# Editing a nanobody against the SIII p18 subunit

The target is the RNA polymerase II transcription factor SIII p18 subunit from Caenorhabditis.

Target sequence: MSQQELFFEVRRNRSHIYLDAEESHSVMELKLMLAGITRDPVNHMELWKLDEDGNKSQLLHDTATLSDAGFSSTNAKAQCPAALGLRLTNAEEHLTISDVSTAPPIPDTMRQEQAPQE

Starting nanobody, numbered sequentially rather than by an antibody scheme: QVQLVESGGGLVQAGGSLRLSCAASGRTFSRYIIGWFRQAPGKEREFVAAIFWANGRTYYADSVKGRFTISRDNAKNTVYLQMNSLKPEDTAVYYCAALNVRPDGGRLRLLESYWGQGTQVTVSS

Folding the sequences together gives this model.
Amino acid sequence: MSQQELFFEVRRNRSHIYLDAEESHSVMELKLMLAGITRDPVNHMELWKLDEDGNKSQLLHDTATLSDAGFSSTNAKAQCPAALGLRLTNAEEHLTISDVSTAPPIPDTMRQEQAPQE
Amino acid sequence: QVQLVESGGGLVQAGGSLRLSCAASGRTFSRYIIGWFRQAPGKEREFVAAIFWANGRTYYADSVKGRFTISRDNAKNTVYLQMNSLKPEDTAVYYCAALNVRPDGGRLRLLESYWGQGTQVTVSS
Repeated sequence: MSQQELFFEVRRNRSHIYLDAEESHSVMELKLMLAGITRDPVNHMELWKLDEDGNKSQLLHDTATLSDAGFSSTNAKAQCPAALGLRLTNAEEHLTISDVSTAPPIPDTMRQEQAPQE
Repeated sequence: QVQLVESGGGLVQAGGSLRLSCAASGRTFSRYIIGWFRQAPGKEREFVAAIFWANGRTYYADSVKGRFTISRDNAKNTVYLQMNSLKPEDTAVYYCAALNVRPDGGRLRLLESYWGQGTQVTVSS
């Protein structure tokens, strides 16, 4: 009932990811939600507040609640979500994480060499 | 109405192993992200590991990668953290958290989160 639902637009390069959470949730909880979408390693994610020009202005601390980070129903609205920047601290990027987390598929381009007798 | 109970903490010598459990009561974890966090005295709580219940995908902090393994048991509605090669730096209260996440109209919504009371892990040298 009396929950302060907050709305976020997470920007990663040209991608926009929209997240909703409550003011008592933490920055780390947002990062875990993002990991489910982007497949990036959580411990290599930085979430930043963006200023009005879209520049990173303040690194958000993992343990801060969204309220402690300065978000409220007045600046994180459904019609005008609070903008956050997502930065990955590891330059190795998404290919490394995919290799660790999933079995590599063999695309059709490799089927003739390792083709099973099926 | 979900309650999380951590167990399995204790005192262990460096190089040893412990297995933590996070049991949920009241419902299944079908859409939850389950995370382990820890807090040492005088330090802030930090992320340790997480598992996405639906697909089993896992994530680890760099400080524990290769030593800790998070896993799940659907039948027991329980998530485990296997901690091997323990170091004194791993000494902390370990907390389990469960995040109920739902897709909603092209957005991802965190409906609720639950935290356990913590279990102490002490690694002596």

All structures and binding effects described here are predicted by computation, and none has been measured.

## 1. F52M + S113L

If the starting design acquires F52M + S113L, which way does predicted binding move? Downward, and by a long way.

The binder's F52, in CDR2, lies against target helix residues A35 and G36, while its S113, in CDR3, hydrogen-bonds to target E29. Methionine gives up the flat ring and leucine the hydroxyl. The variant cannot be placed reliably on the target, and either edit could be responsible. The starting design remains the running best.

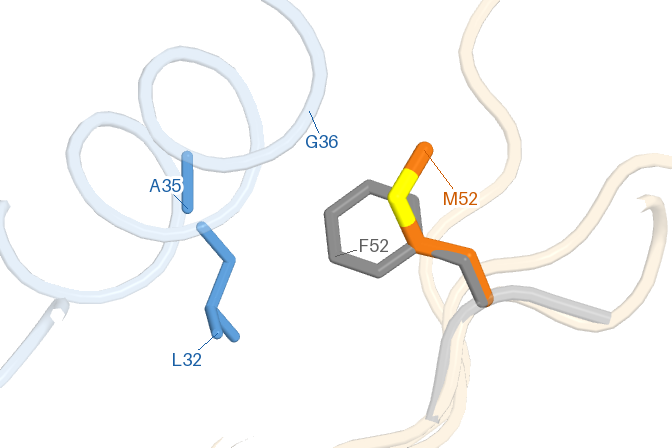
F52M laid onto the earlier design's pose, with the old side chain gray, the new one orange, and target L32, A35 and G36 blue. Here and below, any dashes link polar atoms that lie close in one sampled model; some don't hold up in repeat predictions, and the text doesn't count them.

## 2. L99H + L111G

Should L99H + L111G be avoided? Yes, predicted binding drops.

In the binder's CDR3, L99 rests on target E29 and L32, whereas L111 only grazes target E22. The variant has no dependable binding arrangement. Position 99 has more contact to lose, but this pair alone cannot separate the two effects.

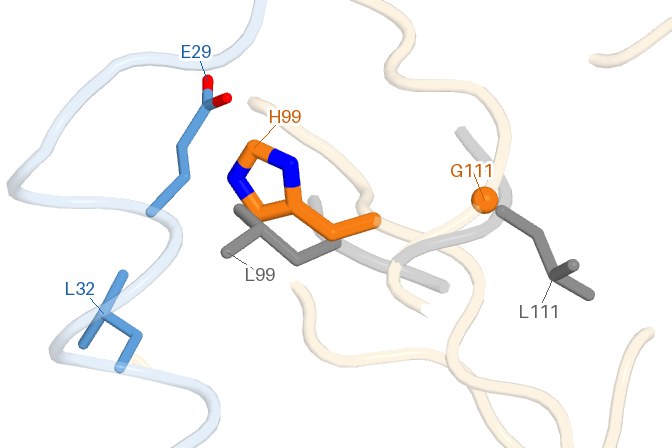
L99H + L111G, with target E29 and L32.

## 3. R57G + L99H

Does the R57G + L99H variant outperform the running best? No, it is predicted to underperform badly.

The binder's R57, in CDR2, lies against target R39, bringing two positive charges together. Glycine removes that repulsion, but also removes the packing and loosens the backbone. With binder L99 replaced as well, no trustworthy complex emerges.

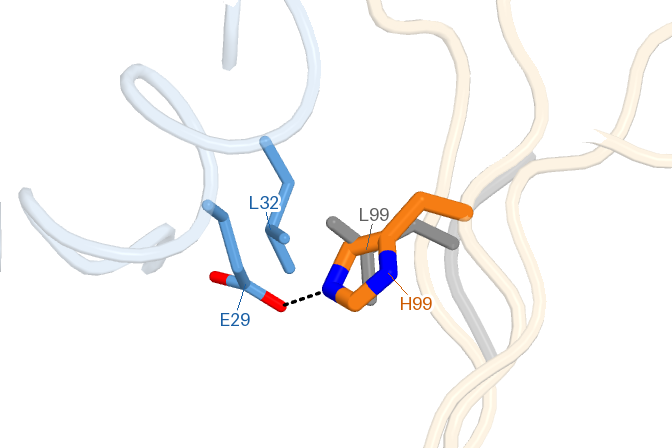
The L99H edit of this pair, with target E29 and L32.

## 4. R57V

Does binding survive R57V intact? Yes, it is predicted to stay about the same.

The binder shifts, and in place of arginine's contact with target R39, valine just brushes target A103. Relief from repulsion may be offset by lost packing. The edit is not carried forward.

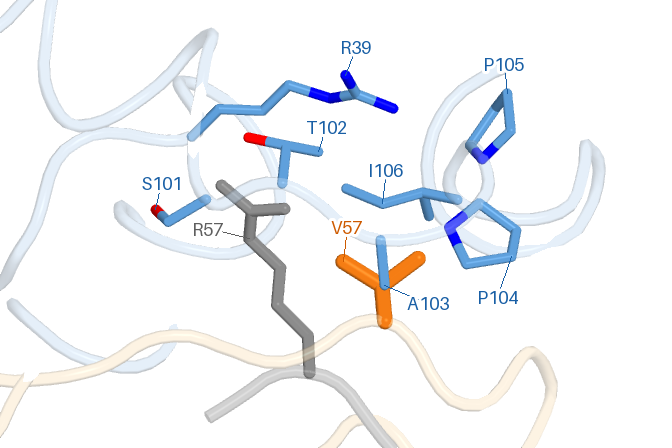
R57V, with target R39 and the stretch from S101 to I106.

## 5. L99H

Is binding gained or reduced with L99H alone? Reduced, according to the prediction.

Once again the binder finds no reliable placement, so this edit is enough to do harm. Leucine's nonpolar branches probably suit target L32 and the carbon stem of E29 better than a polar ring does. The steeper fall in variant 3 suggests that R57G adds a cost of its own in that pairing.

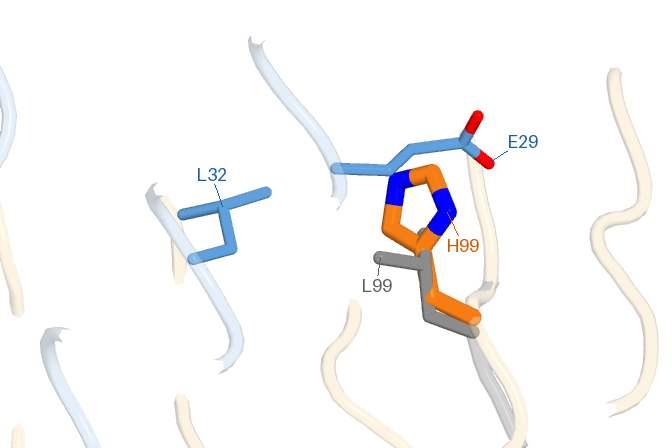
L99H laid onto the earlier design's pose, with target E29 and L32.

## 6. R57E

Is binding impaired by R57E? No, predicted binding is preserved at about the same level.

Glutamate keeps the packing against target R39 and turns the like-charge encounter into a salt bridge. Why is there no gain? Perhaps this loop contact is exposed to water, where pairing charges earns little. The running best is unchanged.

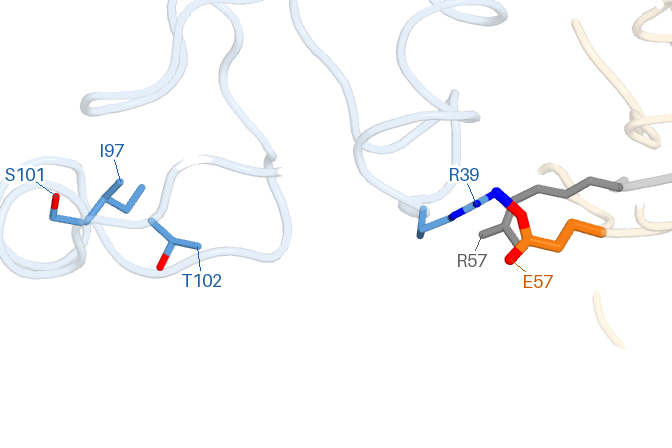
R57E, with target R39, I97, S101 and T102.

## 7. L99D

Suppose the running best acquires L99D: where does modelled binding go? Downward, most likely.

Aspartate puts a short, negative side chain where leucine meets target L32 and the equally negative E29. The variant's placement is too uncertain to read contacts from, but aspartate and histidine together suggest that this site prefers a nonpolar residue.

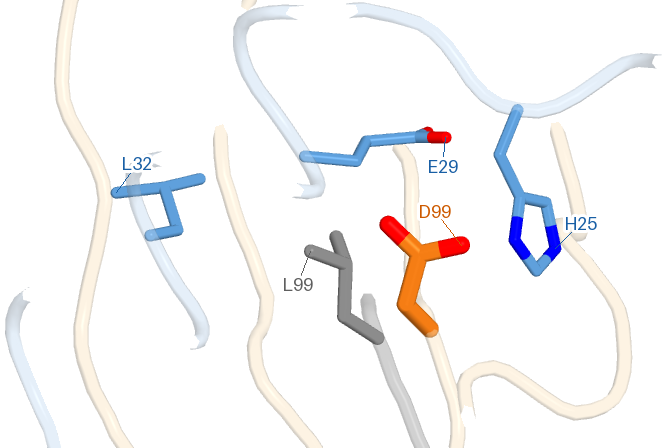
L99D, with target H25, E29 and L32.

## 8. R57N + G106N

Should we steer clear of R57N + G106N? No, the pair boosts predicted binding greatly.

The binder's neutral N57 only skims target R39, ending the close approach of like charges. In CDR3, N106 touches target Y18 as lightly as glycine does. The binder shifts, and its Y59 loses a hydrogen bond to the backbone of target A35.

These contacts do not explain so large a gain. Charge relief alone seems insufficient, given R57V and R57E, and neither asparagine is tested by itself. Both edits are carried forward in the new running best.

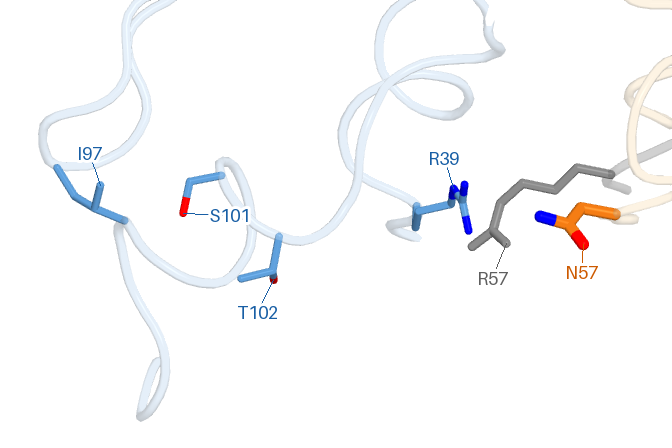
R57N, with target R39, I97, S101 and T102.

## 9. P103I

Does binding come through P103I intact? No, it is predicted to weaken.

The binder's P103, in CDR3, has no consistent target contact in the running best, whereas isoleucine reaches target I106 and M110. As the binder shifts, its N106 gains packing and a backbone hydrogen bond with target Y18, but its framework F47 leaves target M28. New contacts are no guarantee of improvement: proline's ring may hold the loop in a useful shape.

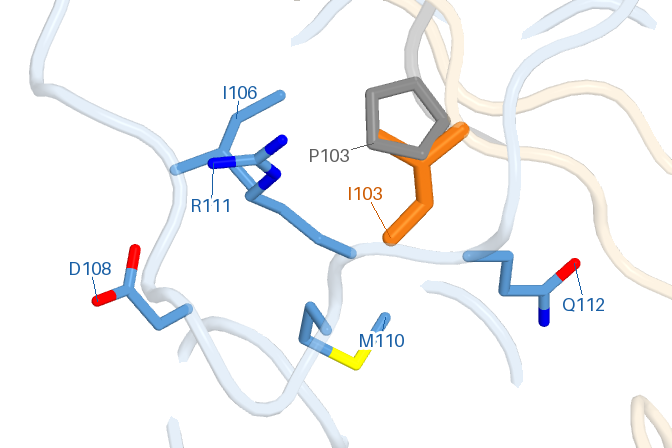
P103I, with target I106, D108, M110, R111 and Q112.

## 10. R107T

Is binding gained or reduced with R107T? It is sharply reduced in the prediction.

The binder's R107, in CDR3, lies along target strand residues Y18 and D20 and forms a salt bridge with D20. Threonine touches target Y18 and L19 but has neither the reach nor the charge for that bridge, a likely reason for the loss.

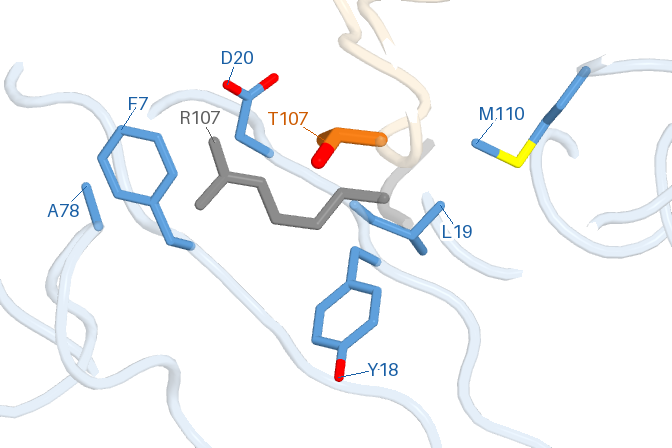
R107T, with target F7, Y18, L19 and D20 among the residues shown.

## 11. F52Q + L108F

Does the F52Q + L108F variant beat the running best? No, its computed binding falls far short.

Glutamine at binder position 52 trades the ring's packing on target A35 and G36 for a faint touch on G36. In CDR3, F108 keeps the backbone hydrogen bonds to target Y18 and D20, but its side chain meets target I17, L19 and I37 instead of L19 and M33. Binder Y59 also regains its hydrogen bond to target A35. Lost nonpolar cover at 52, extra bulk at 108, or both may account for the drop.

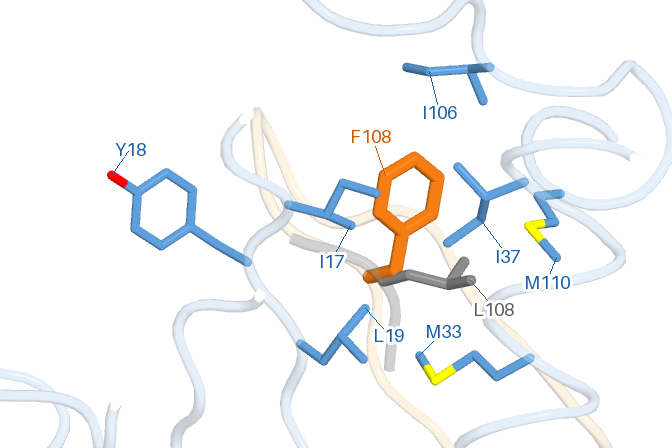
L108F, with target residues including I17, Y18, L19, M33 and I37.

## 12. R31N + P103I

Is binding impaired by R31N + P103I? Yes, it is expected to suffer.

In the binder's CDR1, R31 grazes target R111, while N31 has no lasting contact. Binder I103 now meets target I37 and P116 in a shifted complex. Binder N106 gains hydrogen bonds to the backbone of target H16 and Y18 and packs against Y18, but binder R107 loses its packing on target D20. The outcome resembles that of P103I alone, so R31N offers no evident rescue.

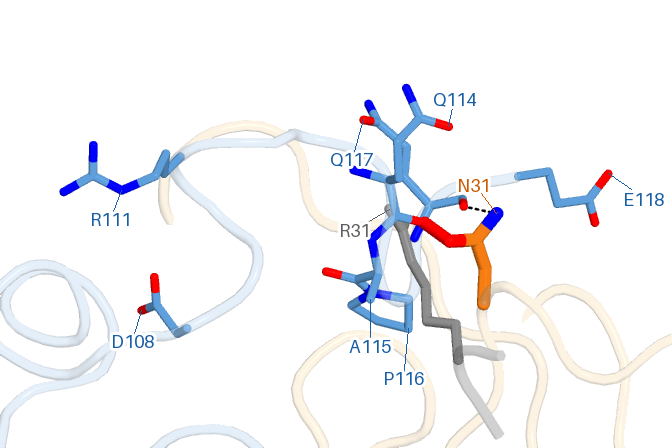
R31N, with target D108, R111 and the stretch from Q114 to E118.

## 13. S113T

If the running best takes on S113T, which way does predicted binding move? Upward, most likely.

Threonine keeps serine's hydrogen bond to target E29 and adds a methyl group, which may steady the hydroxyl's orientation. Elsewhere, binder A54 settles against target T109, and binder R109 gains a salt bridge with target D20, so the benefit may be indirect. S113T joins R57N + G106N in the running best.

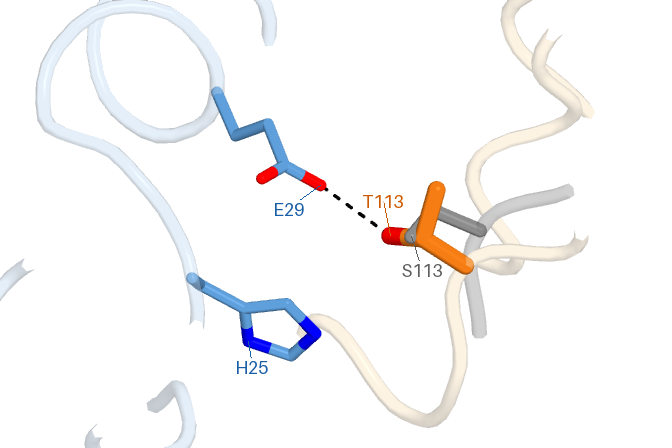
S113T, with target H25 and E29.

## 14. P103I

Should P103I be avoided in this new background? Yes, predicted binding drops steeply.

In the present running best, the binder's P103 nestles against target I106, M110 and R111. Isoleucine retains only I106. Binder N55 also loses its contact with target T109, and binder L108 with target M110, suggesting that proline helps several residues fit this end of the target.

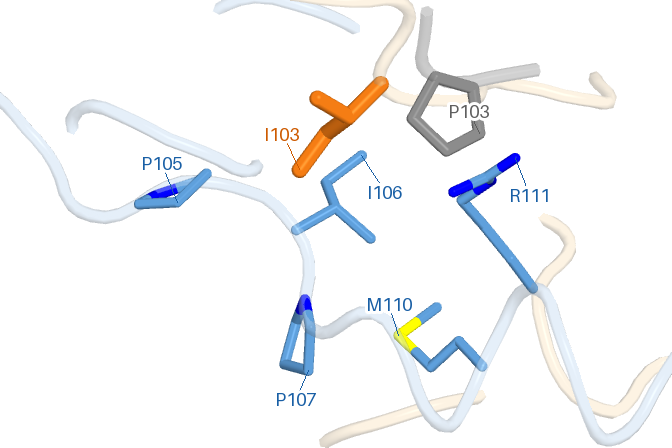
P103I, with target P105, I106, P107, M110 and R111.

## 15. P103I + E112K

Does binding survive P103I + E112K intact? No, modelled binding weakens.

The binder's I103 holds none of proline's contacts, and K112, also in CDR3, loses glutamate's light touch on target H25. Binder A54 and L108 part from target T109 and M110 respectively, and the salt bridge from binder R107 to target D20 disappears. The drop is milder than with P103I alone, which the contacts do not explain.

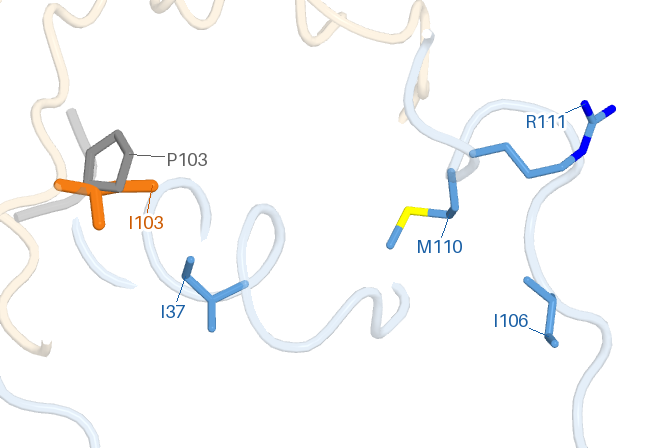
The P103I edit of this pair, with target I37, I106, M110 and R111.

## 16. P103A

Is binding gained or reduced with P103A? Reduced, and by a large predicted margin.

The binder shifts, and of proline's contacts with target I106, M110 and R111, alanine keeps only a trace at I106. Since a small replacement fares poorly just as a larger one does, the likely requirement is proline's ring and the backbone restraint it brings.

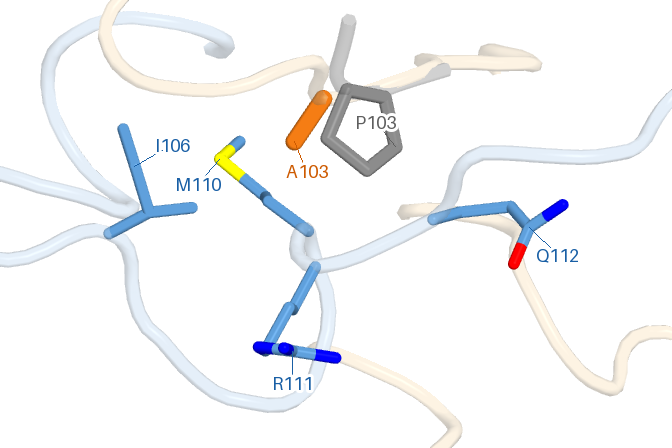
P103A, with target I106, M110, R111 and Q112.

## 17. Y59F + R107M

Does the Y59F + R107M variant outperform the running best? No, it is predicted to underperform.

In the binder's CDR2, F59 keeps tyrosine's contacts with target A35 and V42 and adds R39 and P41. Binder M107 preserves arginine's packing on target F7, Y18 and D20 and adds L19, which binder L108 now loses. Methionine cannot form the salt bridge to target D20. That echoes R107T and suggests the charge matters, although Y59F may share responsibility.

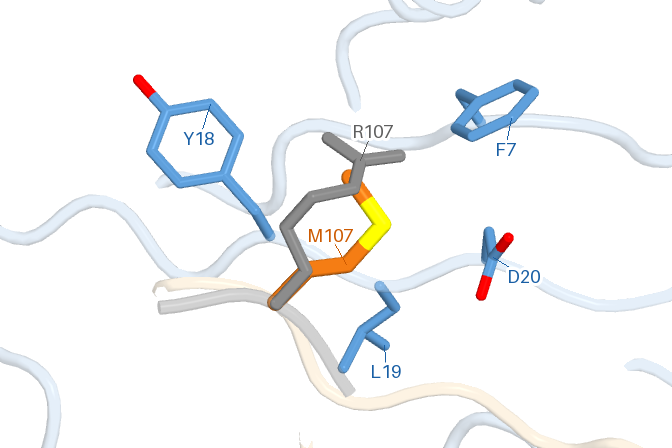
R107M, with target F7, Y18, L19 and D20.

## The overall best design

The best design carries R57N + G106N + S113T. It is predicted to bind far better than the start, and its interface is modelled with confidence.

Final sequence: QVQLVESGGGLVQAGGSLRLSCAASGRTFSRYIIGWFRQAPGKEREFVAAIFWANGNTYYADSVKGRFTISRDNAKNTVYLQMNSLKPEDTAVYYCAALNVRPDGNRLRLLETYWGQGTQVTVSS

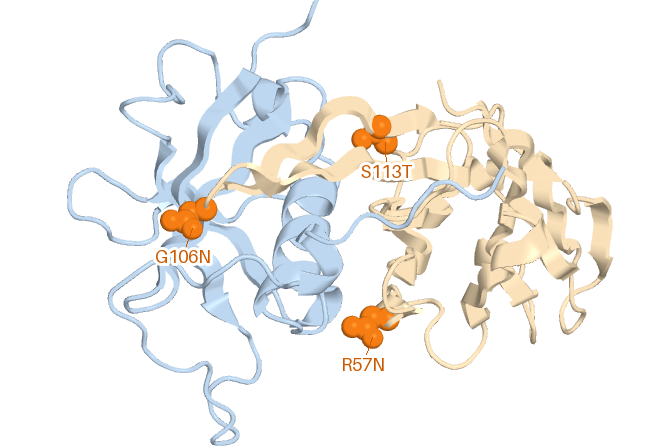
The final complex, with the target pale blue, the binder pale orange, and the side chains that differ from the start as orange spheres.

## What this target wants from a binder

The predictions favor a CDR3 that pairs with the target's strand at Y18 to D20. Binder L108 and L110 supply backbone hydrogen bonds there, and their nonpolar side chains cover target L19, A21, M33 and I37. Long, positive side chains suit the neighboring positions, with binder R107 and R109 both bridging to target D20, and R109 also to target E5.

Along the target's helical face, the favored binder keeps nonpolar residues: L99 against target E29 and L32, F52 against G36, and framework F37 and F47 against M28. Target E29 also takes a hydrogen bond from binder position 113, where threonine is preferred to serine. Proline is favored at binder position 103, beside target I106, M110 and R111. Asparagines at binder positions 57 and 106 are favored as a pair, with their separate contributions unknown.

The predictions argue against histidine or aspartate at binder position 99, replacing P103, and removing the charge of R107. Edits to binder F52 and L108 also warrant caution, though they appear only in combinations. Simply removing or reversing the charge at binder position 57 brings no predicted gain.